The target was a pyridoxamine 5'-phosphate oxidase family protein from Nocardioides, possibly a single domain of it: MAARERALVELATDACWGLLQGSRVGLLAWTAPDGPTVRPVNLAVAGRTITFRTAAGSAMTQQVDDSLVALQVGATDGVERTGWSVLVRGTASVSFSSEEASPAEPWLRGARPVTVTVHAREVTGRVLVDDEGQIPHG

The starting design was a minibinder of 65 residues: SEGLEIVISFLEAVLDPKVKEARSALDKLKEIVKDSKRPSQIFMVLTFQIRLNIIEYAFGELQNQ

Structure prediction before any mutation:
């Protein structure tokens, strides 16, 4: 018998953007020549614009420009068995311009002069709560 | 493309009680990239497998109850 009932609650669009704005790491998904792939990115959100930086010679720099991408951000609490997830579907654009440089702070070492901007077309999100309706503190 | 939609299907399903759909999507991804030496594809499969295992544990969706 299941121990406790869980509810999956859809997040309003503004809540999704609030969670994105508070996040520092997401998973970017795109199509590489040999199949789909995913990489973590350190993101910055200003208004409804999502950006991150990457290396000039990276595969991502060569593959995502003017292309469909997905970005996922989420958090889980294994003790409380709760969590949330936000999914962004959109297109990415690549810029080498210092005037468009993202303020995101990559955790990995190395020069990352390239800014990738994700142009969101659809943003959806969900939160998983226990049967007491409590969401873990962020 | 079909591959990207499979990734998206996994990402949408893994927090959801539809664990069976997430497992099916992960199996398809594993087949698509089974011979890959690309670090990001290896990362994708490992990360997605770990996420699925955590959700299956949390929800008791495994058929061994």
């Amino acid at each position: 018998m299941a121990a406790r009932e869980r509810a999956l609650v859809e997040l309003a669009t503004d809540a999704c953007w609030g969670l994105l704005q508070g996040s520092r790491v997401g998973l970017l998904a795109w199509t590489a020549p040999d199949g789909p792939t995913v990489r973590p990115v350190n993101l910055a959100v200003a208004g409804r614009t999502i950006t991150f930086r990457t290396a000039a010679g990276s595969a991502m720099t060569q593959q995502v420009d003017d292309s469909l991408v997905a970005l996922q951000v989420g958090a889980t609490d294994g003790v409380e068995r709760t969590g949330w997830s936000v999914l962004v579907r959109g297109t990415a654009s690549v810029s080498f311009s210092s005037e468009e440089a993202s303020p995101a702070e990559p955790w990995l070492r190395g020069a990352r002069p390239v800014t990738v901007t994700v142009h969101a077309r659809e943003v959806t999100g969900r939160v998983l709560v226990d049967d007491e309706g409590q969401i873990p503190h962020g | 493309s079909e591959g990207l939609e499979i990734v998206i299907s996994f990402l949408e399903a893994v927090l959801d009680p539809k664990v069976k759909e997430a497992r099916s999507a992960l199996d398809k991804l594993k087949e698509i990239v089974k011979d890959s030496k690309r670090p990001s594809q290896i990362f994708m499969v490992l990360t997605f497998q770990i996420r699925l295992n955590i959700i299956e544990y949390a929800f008791g969706e495994l058929q061994n109850q």

The site lay mostly on the target's strands and the loops beside them. The binder's first helix rested against a largely nonpolar surface that included the target's Ala29, Leu68, Ala70 and Leu87, while its third helix crossed the target's stretch from Asp34 to Pro40. Nothing was measured in a laboratory: every structure and every effect described here came from computation. Each candidate was made from the working design, the best so far, and compared with it.

The first candidate put lysine in place of Leu15, a residue of the binder's first helix that touched the target's Leu8, Gly83, Trp84 and Ser85. This was predicted to weaken binding greatly, and the edit was dropped. No reliable complex emerged. A positive charge was probably costly in a partly nonpolar niche close to the target's Arg126.

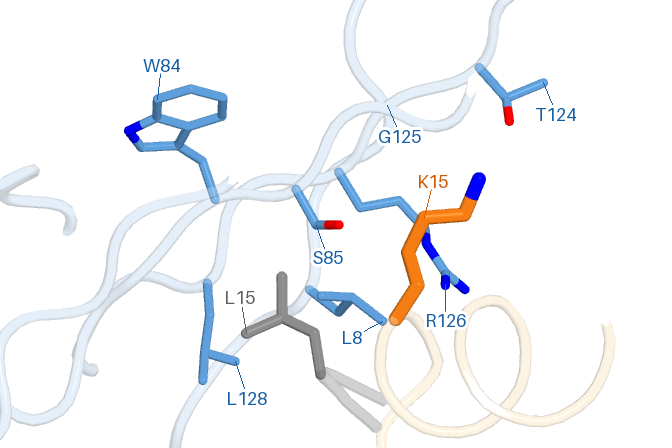
Lysine in place of Leu15, overlaid on the earlier pose near the target's Leu8, Trp84, Ser85 and Arg126, with the old side chain gray, the new one orange and target residues blue. These views use one predicted model apiece and draw its polar contacts as dashes; the text follows the consensus of the predictions, so the two can differ.

Next came valine in place of Gly3, which grazed the target's Pro36 from the binder's first helix. Predicted binding fell sharply, so glycine stayed. The binder's placement became uncertain, perhaps because a branched side chain needed room where glycine had needed none.

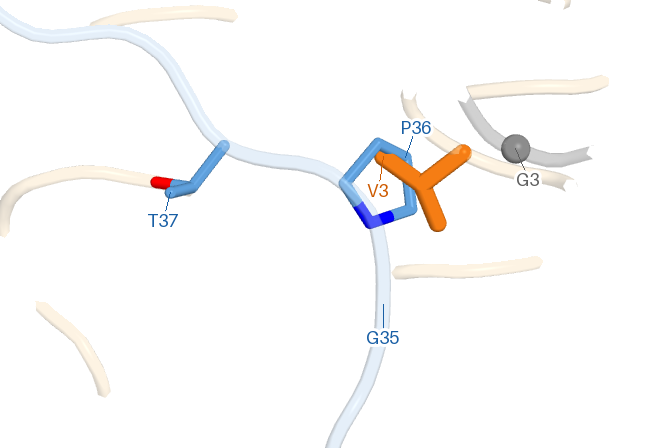
Valine in place of Gly3, overlaid on the earlier pose by the target's Gly35, Pro36 and Thr37.

One helical turn along, the binder's Val7 rested on the same target proline, and a candidate tried asparagine in its place. The edit was predicted to weaken binding severely and was discarded. No trustworthy arrangement was found. An amide seeks hydrogen bonds, which a proline ring cannot supply, so it probably suited this spot poorly.

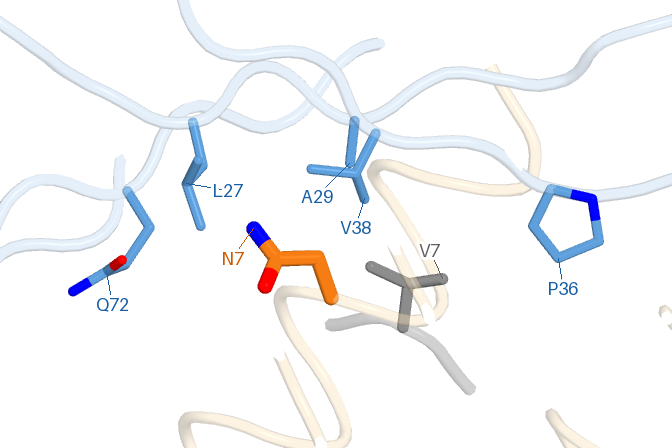
Asparagine in place of Val7, overlaid on the earlier pose near the target's Ala29, Pro36 and Val38.

In the binder's third helix, tryptophan went in place of Tyr57, which had no consistent contact with the target. Binding was predicted to weaken, and tyrosine was retained. The tryptophan reached the target's Gly78, but the binder's Phe59 lost its contact with the target's Arg6. The larger ring may have shifted this end of the helix for little return.

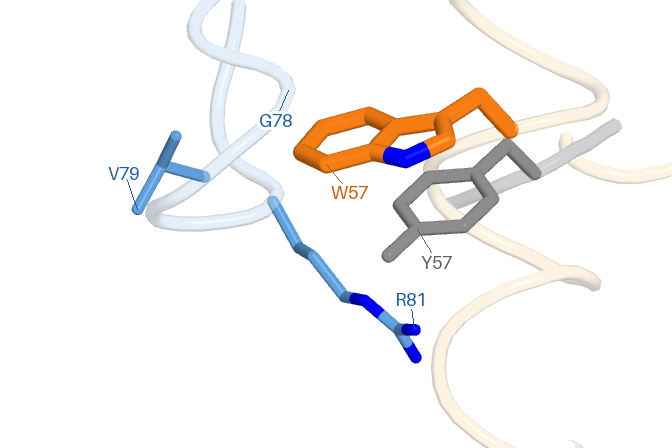
Tryptophan in place of Tyr57, with the target's Gly78, Val79 and Arg81.

Two edits then came together: alanine in place of Ile32 and leucine in place of Ala58. The binder's Ile32, in the second helix, brushed the target's Gly35 and Pro36, while its Ala58 lay against the target's Arg81 and hydrogen-bonded to it through the backbone. The pair was predicted to weaken binding greatly, and neither was kept. With no dependable complex to inspect and no separate tests, the loss could not be assigned to either edit.

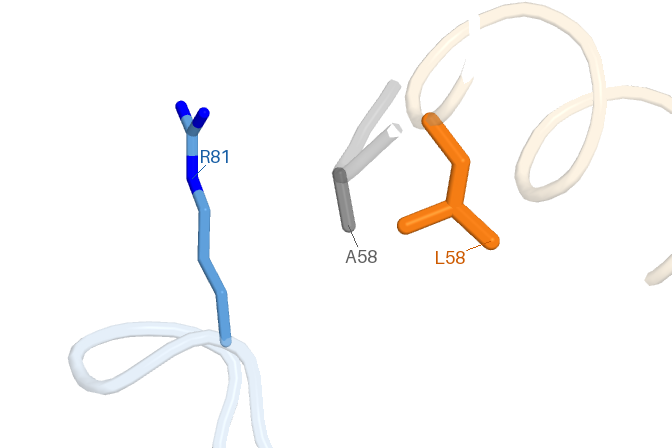
Leucine in place of Ala58, overlaid on the earlier pose beside the target's Arg81.

Another pair placed glutamine in place of Leu15, in its niche by the target's Leu8 and Trp84, and asparagine in place of Arg38, a binder loop residue that formed a salt bridge with the target's Asp34. Predicted binding was essentially unchanged, and the working design stood. The glutamine touched the target's Trp84 and Ser85 and hydrogen-bonded to the Gly83 backbone, while the asparagine held Asp34 by a hydrogen bond. Each edit might have been neutral, or their effects might have cancelled.

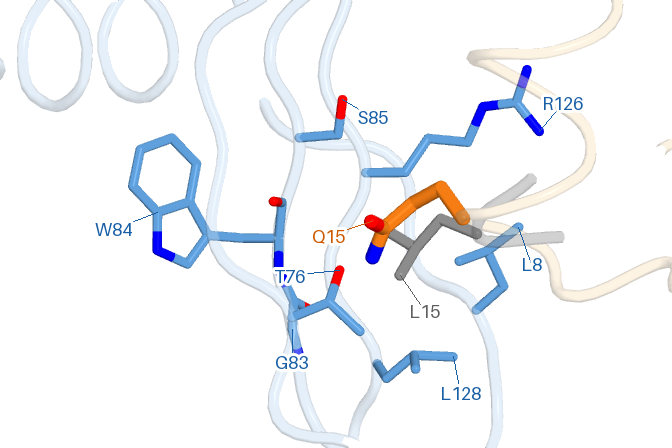
Glutamine in place of Leu15, among the target's Leu8, Gly83, Trp84 and Ser85.

Histidine was tried in place of Val7, the binder's contact on the target's Pro36. The prediction was for much weaker binding, and valine remained. Again the binder had no reliable placement. Histidine and asparagine are both polar and shaped unlike valine, which suggested that this position favored a compact nonpolar group.

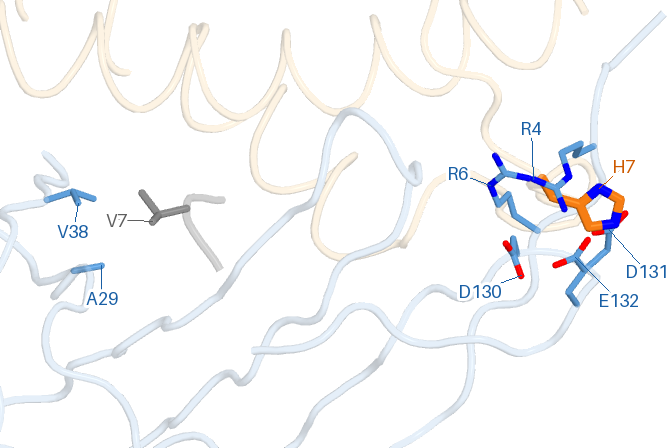
Histidine in place of Val7, overlaid on the earlier pose with the target's Arg6, Ala29, Val38 and Asp131.

The following candidate had serine in place of Ala13, a residue of the binder's first helix that only skimmed the target's Arg126. This was predicted to weaken binding drastically and was set aside. No convincing complex formed, and so faint a contact did not explain the loss. Serine's lower preference for helices may have contributed.

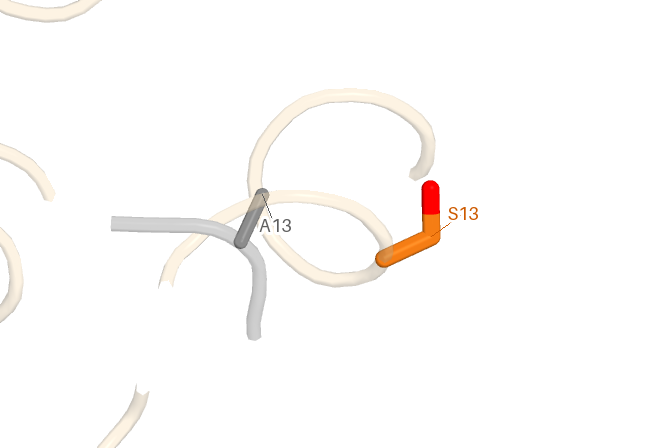
Serine in place of Ala13, overlaid on the earlier pose, with no target residue near enough to draw.

In the binder's second helix, tryptophan was put in place of Val33, which lightly touched the target's Pro36. A large drop in predicted binding followed, so the edit was abandoned. The complex could not be modelled with confidence. The bulky ring may have crowded the target or disturbed the binder's own helices.

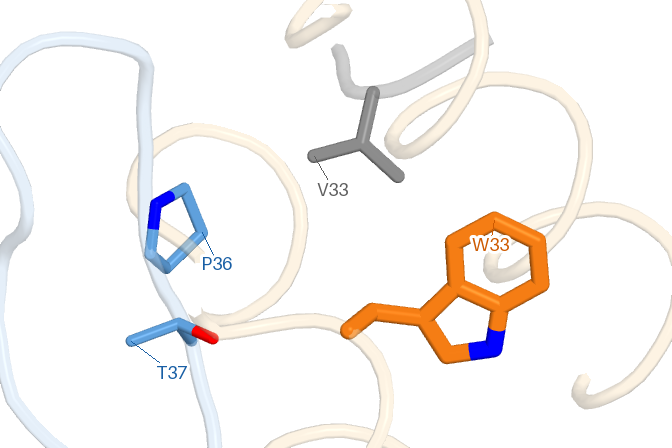
Tryptophan in place of Val33, overlaid on the earlier pose near the target's Pro36 and Thr37.

Methionine then went in place of Leu15, the binder residue lying against the target's Leu8, Gly83, Trp84 and Ser85. The edit was predicted to strengthen binding, and this candidate became the working design. Methionine lay against the target's Ser85 and Arg126, although the binder's Glu12 lost a backbone hydrogen bond to that arginine and its Leu4 left the target's Trp30. A flexible, nonpolar chain could plausibly follow the hydrocarbon stem of Arg126 without the repulsion that lysine would bring.

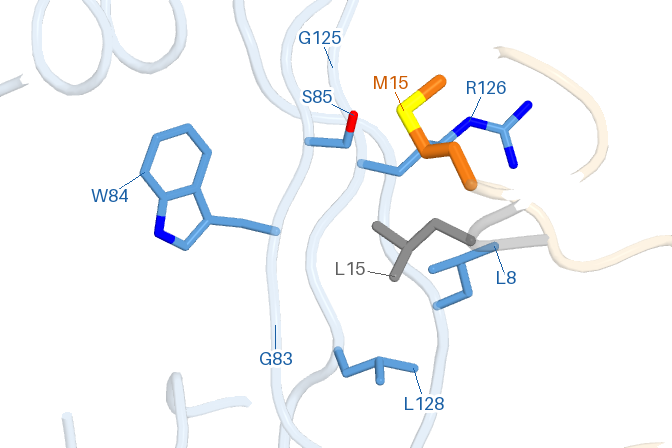
Methionine in place of Leu15, with the target's Leu8, Trp84, Ser85 and Arg126.

Arginine was next introduced in place of Ala58, a third-helix residue that by then had no consistent target contact. Predicted binding strengthened, and the arginine was carried forward. Its only notable interaction was an approach to the target's Arg6, whose like charge should repel it. The contacts therefore did not account for the gain.

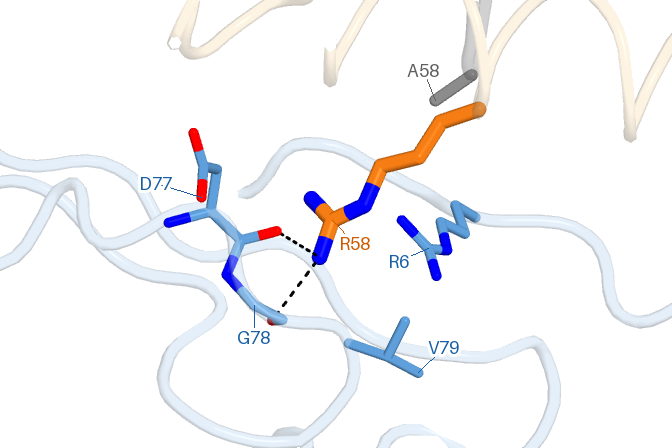
Arginine in place of Ala58, near the target's Arg6, Asp77, Gly78 and Val79.

A candidate put glutamine in place of Met15, which in the working design touched the target's Leu8, Trp84, Ser85 and Arg126 through Leu128. It was predicted to weaken binding, so methionine stayed. Glutamine kept only the contacts with Ser85 and Arg126. Since the two side chains are similar in length, methionine's nonpolar character probably mattered more than its reach alone.

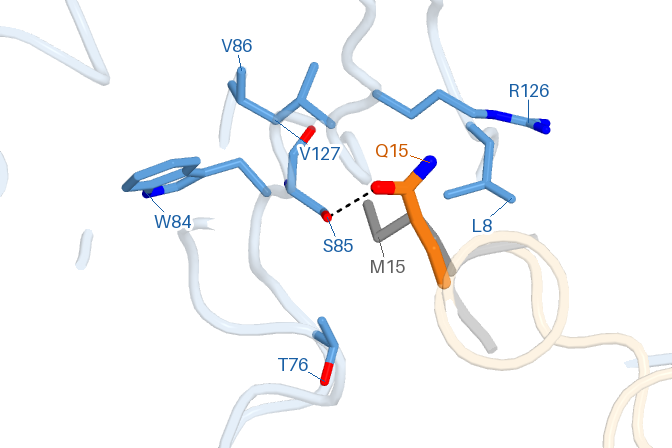
Glutamine in place of Met15, with the target's Leu8, Ser85, Arg126 and Val127.

Glutamine was also tried in place of Arg51, which hydrogen-bonded to the target's Gln72 from the binder's third helix. Here binding was predicted to strengthen, and the edit joined the working design. The bond to Gln72 survived, while the binder's Phe43 gained contact with the target's Arg39 and its Phe48 lost contact with the target's Leu27. A shorter, neutral partner may have made the same bond without the cost of partly burying a charge.

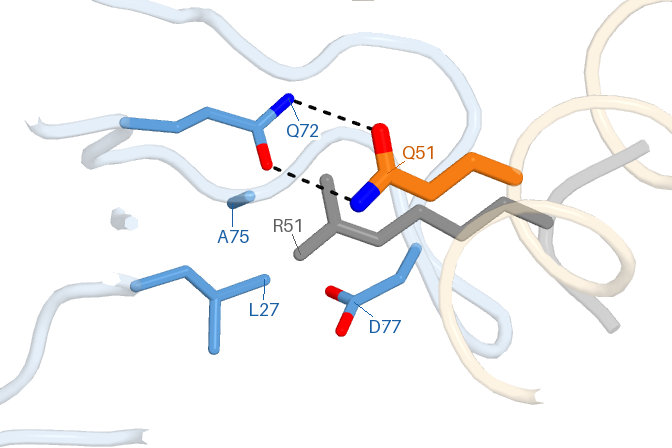
Glutamine in place of Arg51, beside the target's Leu27, Gln72 and Asp77.

The binder's Met44, also in the third helix, lay across the target's Pro36, Thr37 and Val38. With tyrosine in its place, binding was predicted to weaken greatly, and the edit was rejected. Tyrosine touched the same residues and added a hydrogen bond to the Pro36 backbone, but the binder's Ser40 and Gln41 lost bonds to the target's Thr37, with Gln41 forming a different one. The rigid ring probably unsettled this network, at a cost its new bond could not repay.

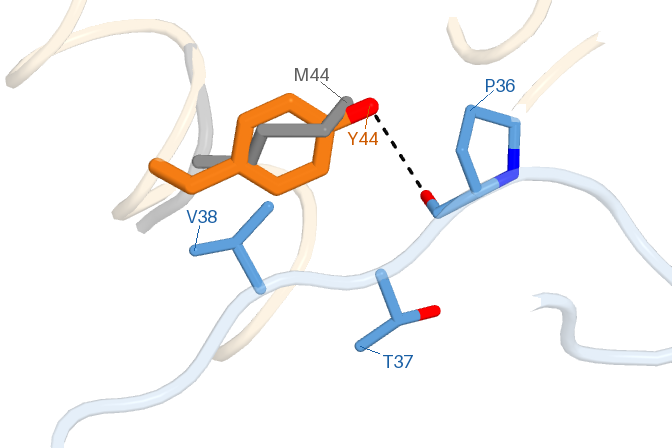
Tyrosine in place of Met44, against the target's Pro36, Thr37 and Val38.

Arginine then went in place of Ser40, a binder residue that hydrogen-bonded to the target's Thr37 through both side chain and backbone and touched its Arg39. Weaker binding was predicted, and serine was kept. The new arginine still touched Arg39, now bringing like charges together, but made neither bond to Thr37. The binder's neighboring Gln41 also lost more hydrogen bonds than it gained. Both repulsion and bulk were likely causes.

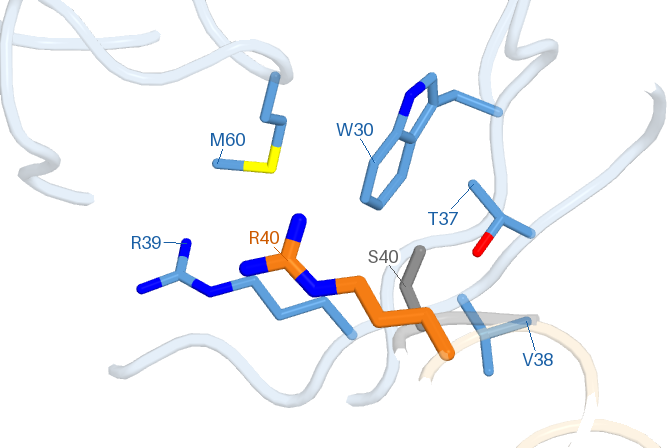
Arginine in place of Ser40, near the target's Thr37, Val38 and Arg39.

Another candidate carried leucine in place of Phe43, whose ring extended from the binder's third helix onto the target's Leu27, Val38, Arg39 and Pro40. This was predicted to weaken binding and went no further. Leucine held no lasting contact, although the binder's Arg58 picked up the target's Val79 elsewhere. Being nonpolar was apparently insufficient without the ring's breadth and reach.

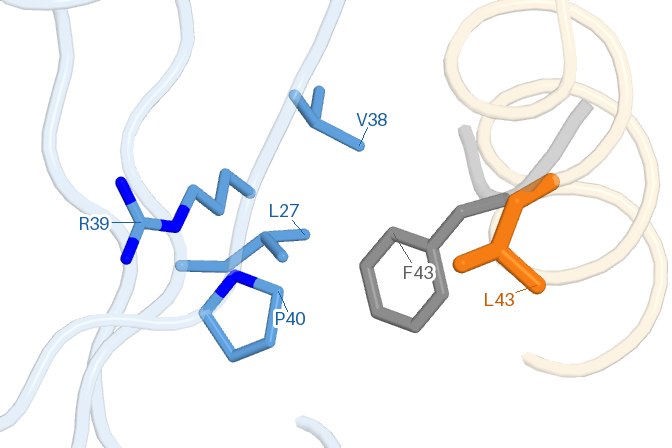
Leucine in place of Phe43, with the target's Leu27, Val38, Arg39 and Pro40.

Back in the binder's first helix, tryptophan was put in place of Leu11, which touched the target's Gln72 and Leu87. Predicted binding stayed about level, so the working design kept leucine. Tryptophan preserved both contacts and added the target's Leu27, Ala29, Val38 and Ala70. There seemed to be room for a large ring, but the wider contact brought no clear benefit.

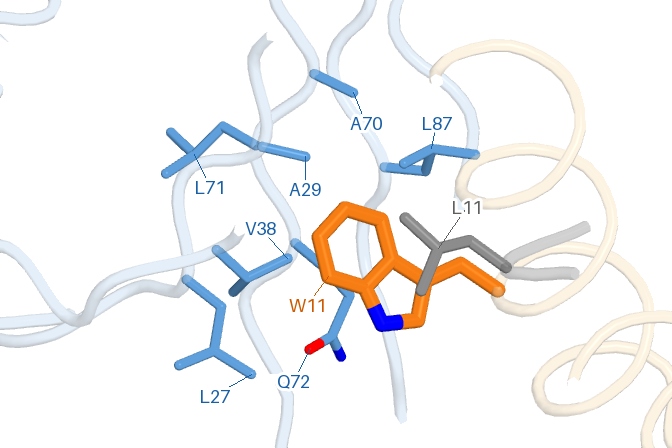
Tryptophan in place of Leu11, among the target's Leu27, Ala29, Val38, Ala70, Gln72 and Leu87.

Arginine was tried in place of Met44, the binder's cover over the target's Pro36, Thr37 and Val38. The edit was predicted to weaken binding severely and was not adopted. No credible complex remained. Burying a charge there was probably costly, and together with the tyrosine result this pointed to a need for a pliable, nonpolar side chain.

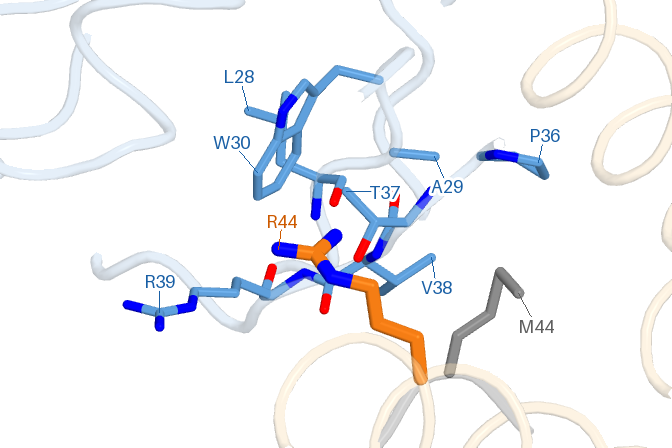
Arginine in place of Met44, overlaid on the earlier pose by the target's Pro36, Thr37, Val38 and Arg39.

Two edits in the binder's loops were combined: valine in place of Pro17, which touched the target's Leu8, and asparagine in place of Arg38, which touched the target's Ala32 and formed a salt bridge with its Asp34. Together they were predicted to strengthen binding, and both were kept. Valine stayed on Leu8, and asparagine hydrogen-bonded to Asp34. The binder's Glu61 gained a salt bridge with the target's Arg6, and its Leu62 settled against that residue, while its Ser40 lost its bonds to the target's Thr37. The binder may have reseated itself, but neither edit was tested alone, so the credit belonged to the pair.

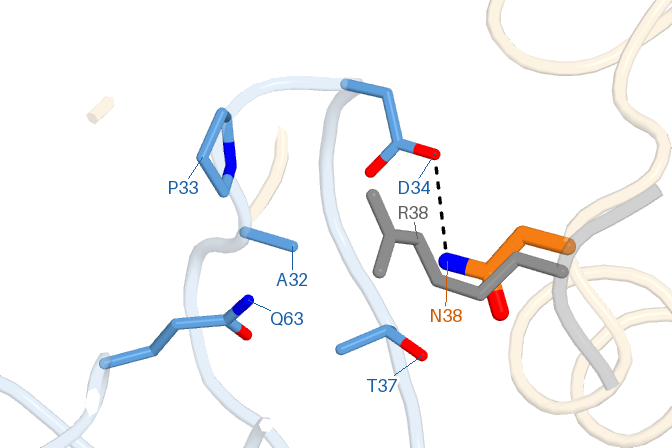
Asparagine in place of Arg38, near the target's Ala32, Pro33, Asp34 and Thr37.

That candidate was the best overall: SEGLEIVISFLEAVMDVKVKEARSALDKLKEIVKDSKNPSQIFMVLTFQIQLNIIEYRFGELQNQ

It differed from the start at Met15, Val17, Asn38, Gln51 and Arg58. Its interface was modelled with confidence, and it was predicted to bind far more strongly than the starting design.

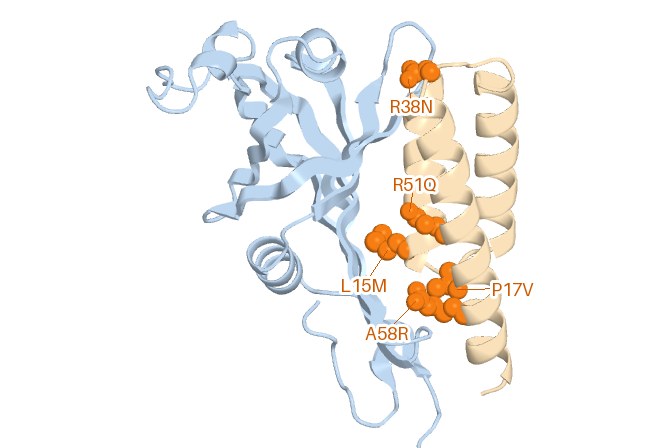
The whole final complex, with the target pale blue, the binder pale orange and the side chains that differ from the start as orange spheres.

For this target, the predictions favored nonpolar side chains of the right shape at the center of the interface. On the binder, that meant compact Val7 on the target's Pro36, flexible Met15 beside its Arg126, aromatic Phe43 over its Leu27, Val38 and Pro40, and pliable Met44 along its Pro36 to Val38. Binder position 11 accepted leucine or tryptophan, while the binder's Leu4 and Ile8 added nonpolar contacts that no edit tested.

Around this center, the predictions favored neutral polar partners: the binder's Gln51 for the target's Gln72, and serine over arginine at binder position 40. The binder's Gln41 and Asn38 held the target's Asp34, although Asn38 was favored only together with Val17. The binder's acidic Glu5, Glu12, Asp16 and Glu61 paired with the target's Arg89, Arg126 and Arg6 in the final model, and its Arg58 was favored for reasons the contacts left unclear.

The predictions argued against positive charge at binder positions 15, 40 and 44, polar groups at 7, added bulk at 3, 33, 44 and 57, a smaller side chain at 43, and serine at 13. They favored a close, undisturbed fit over simply adding contacts.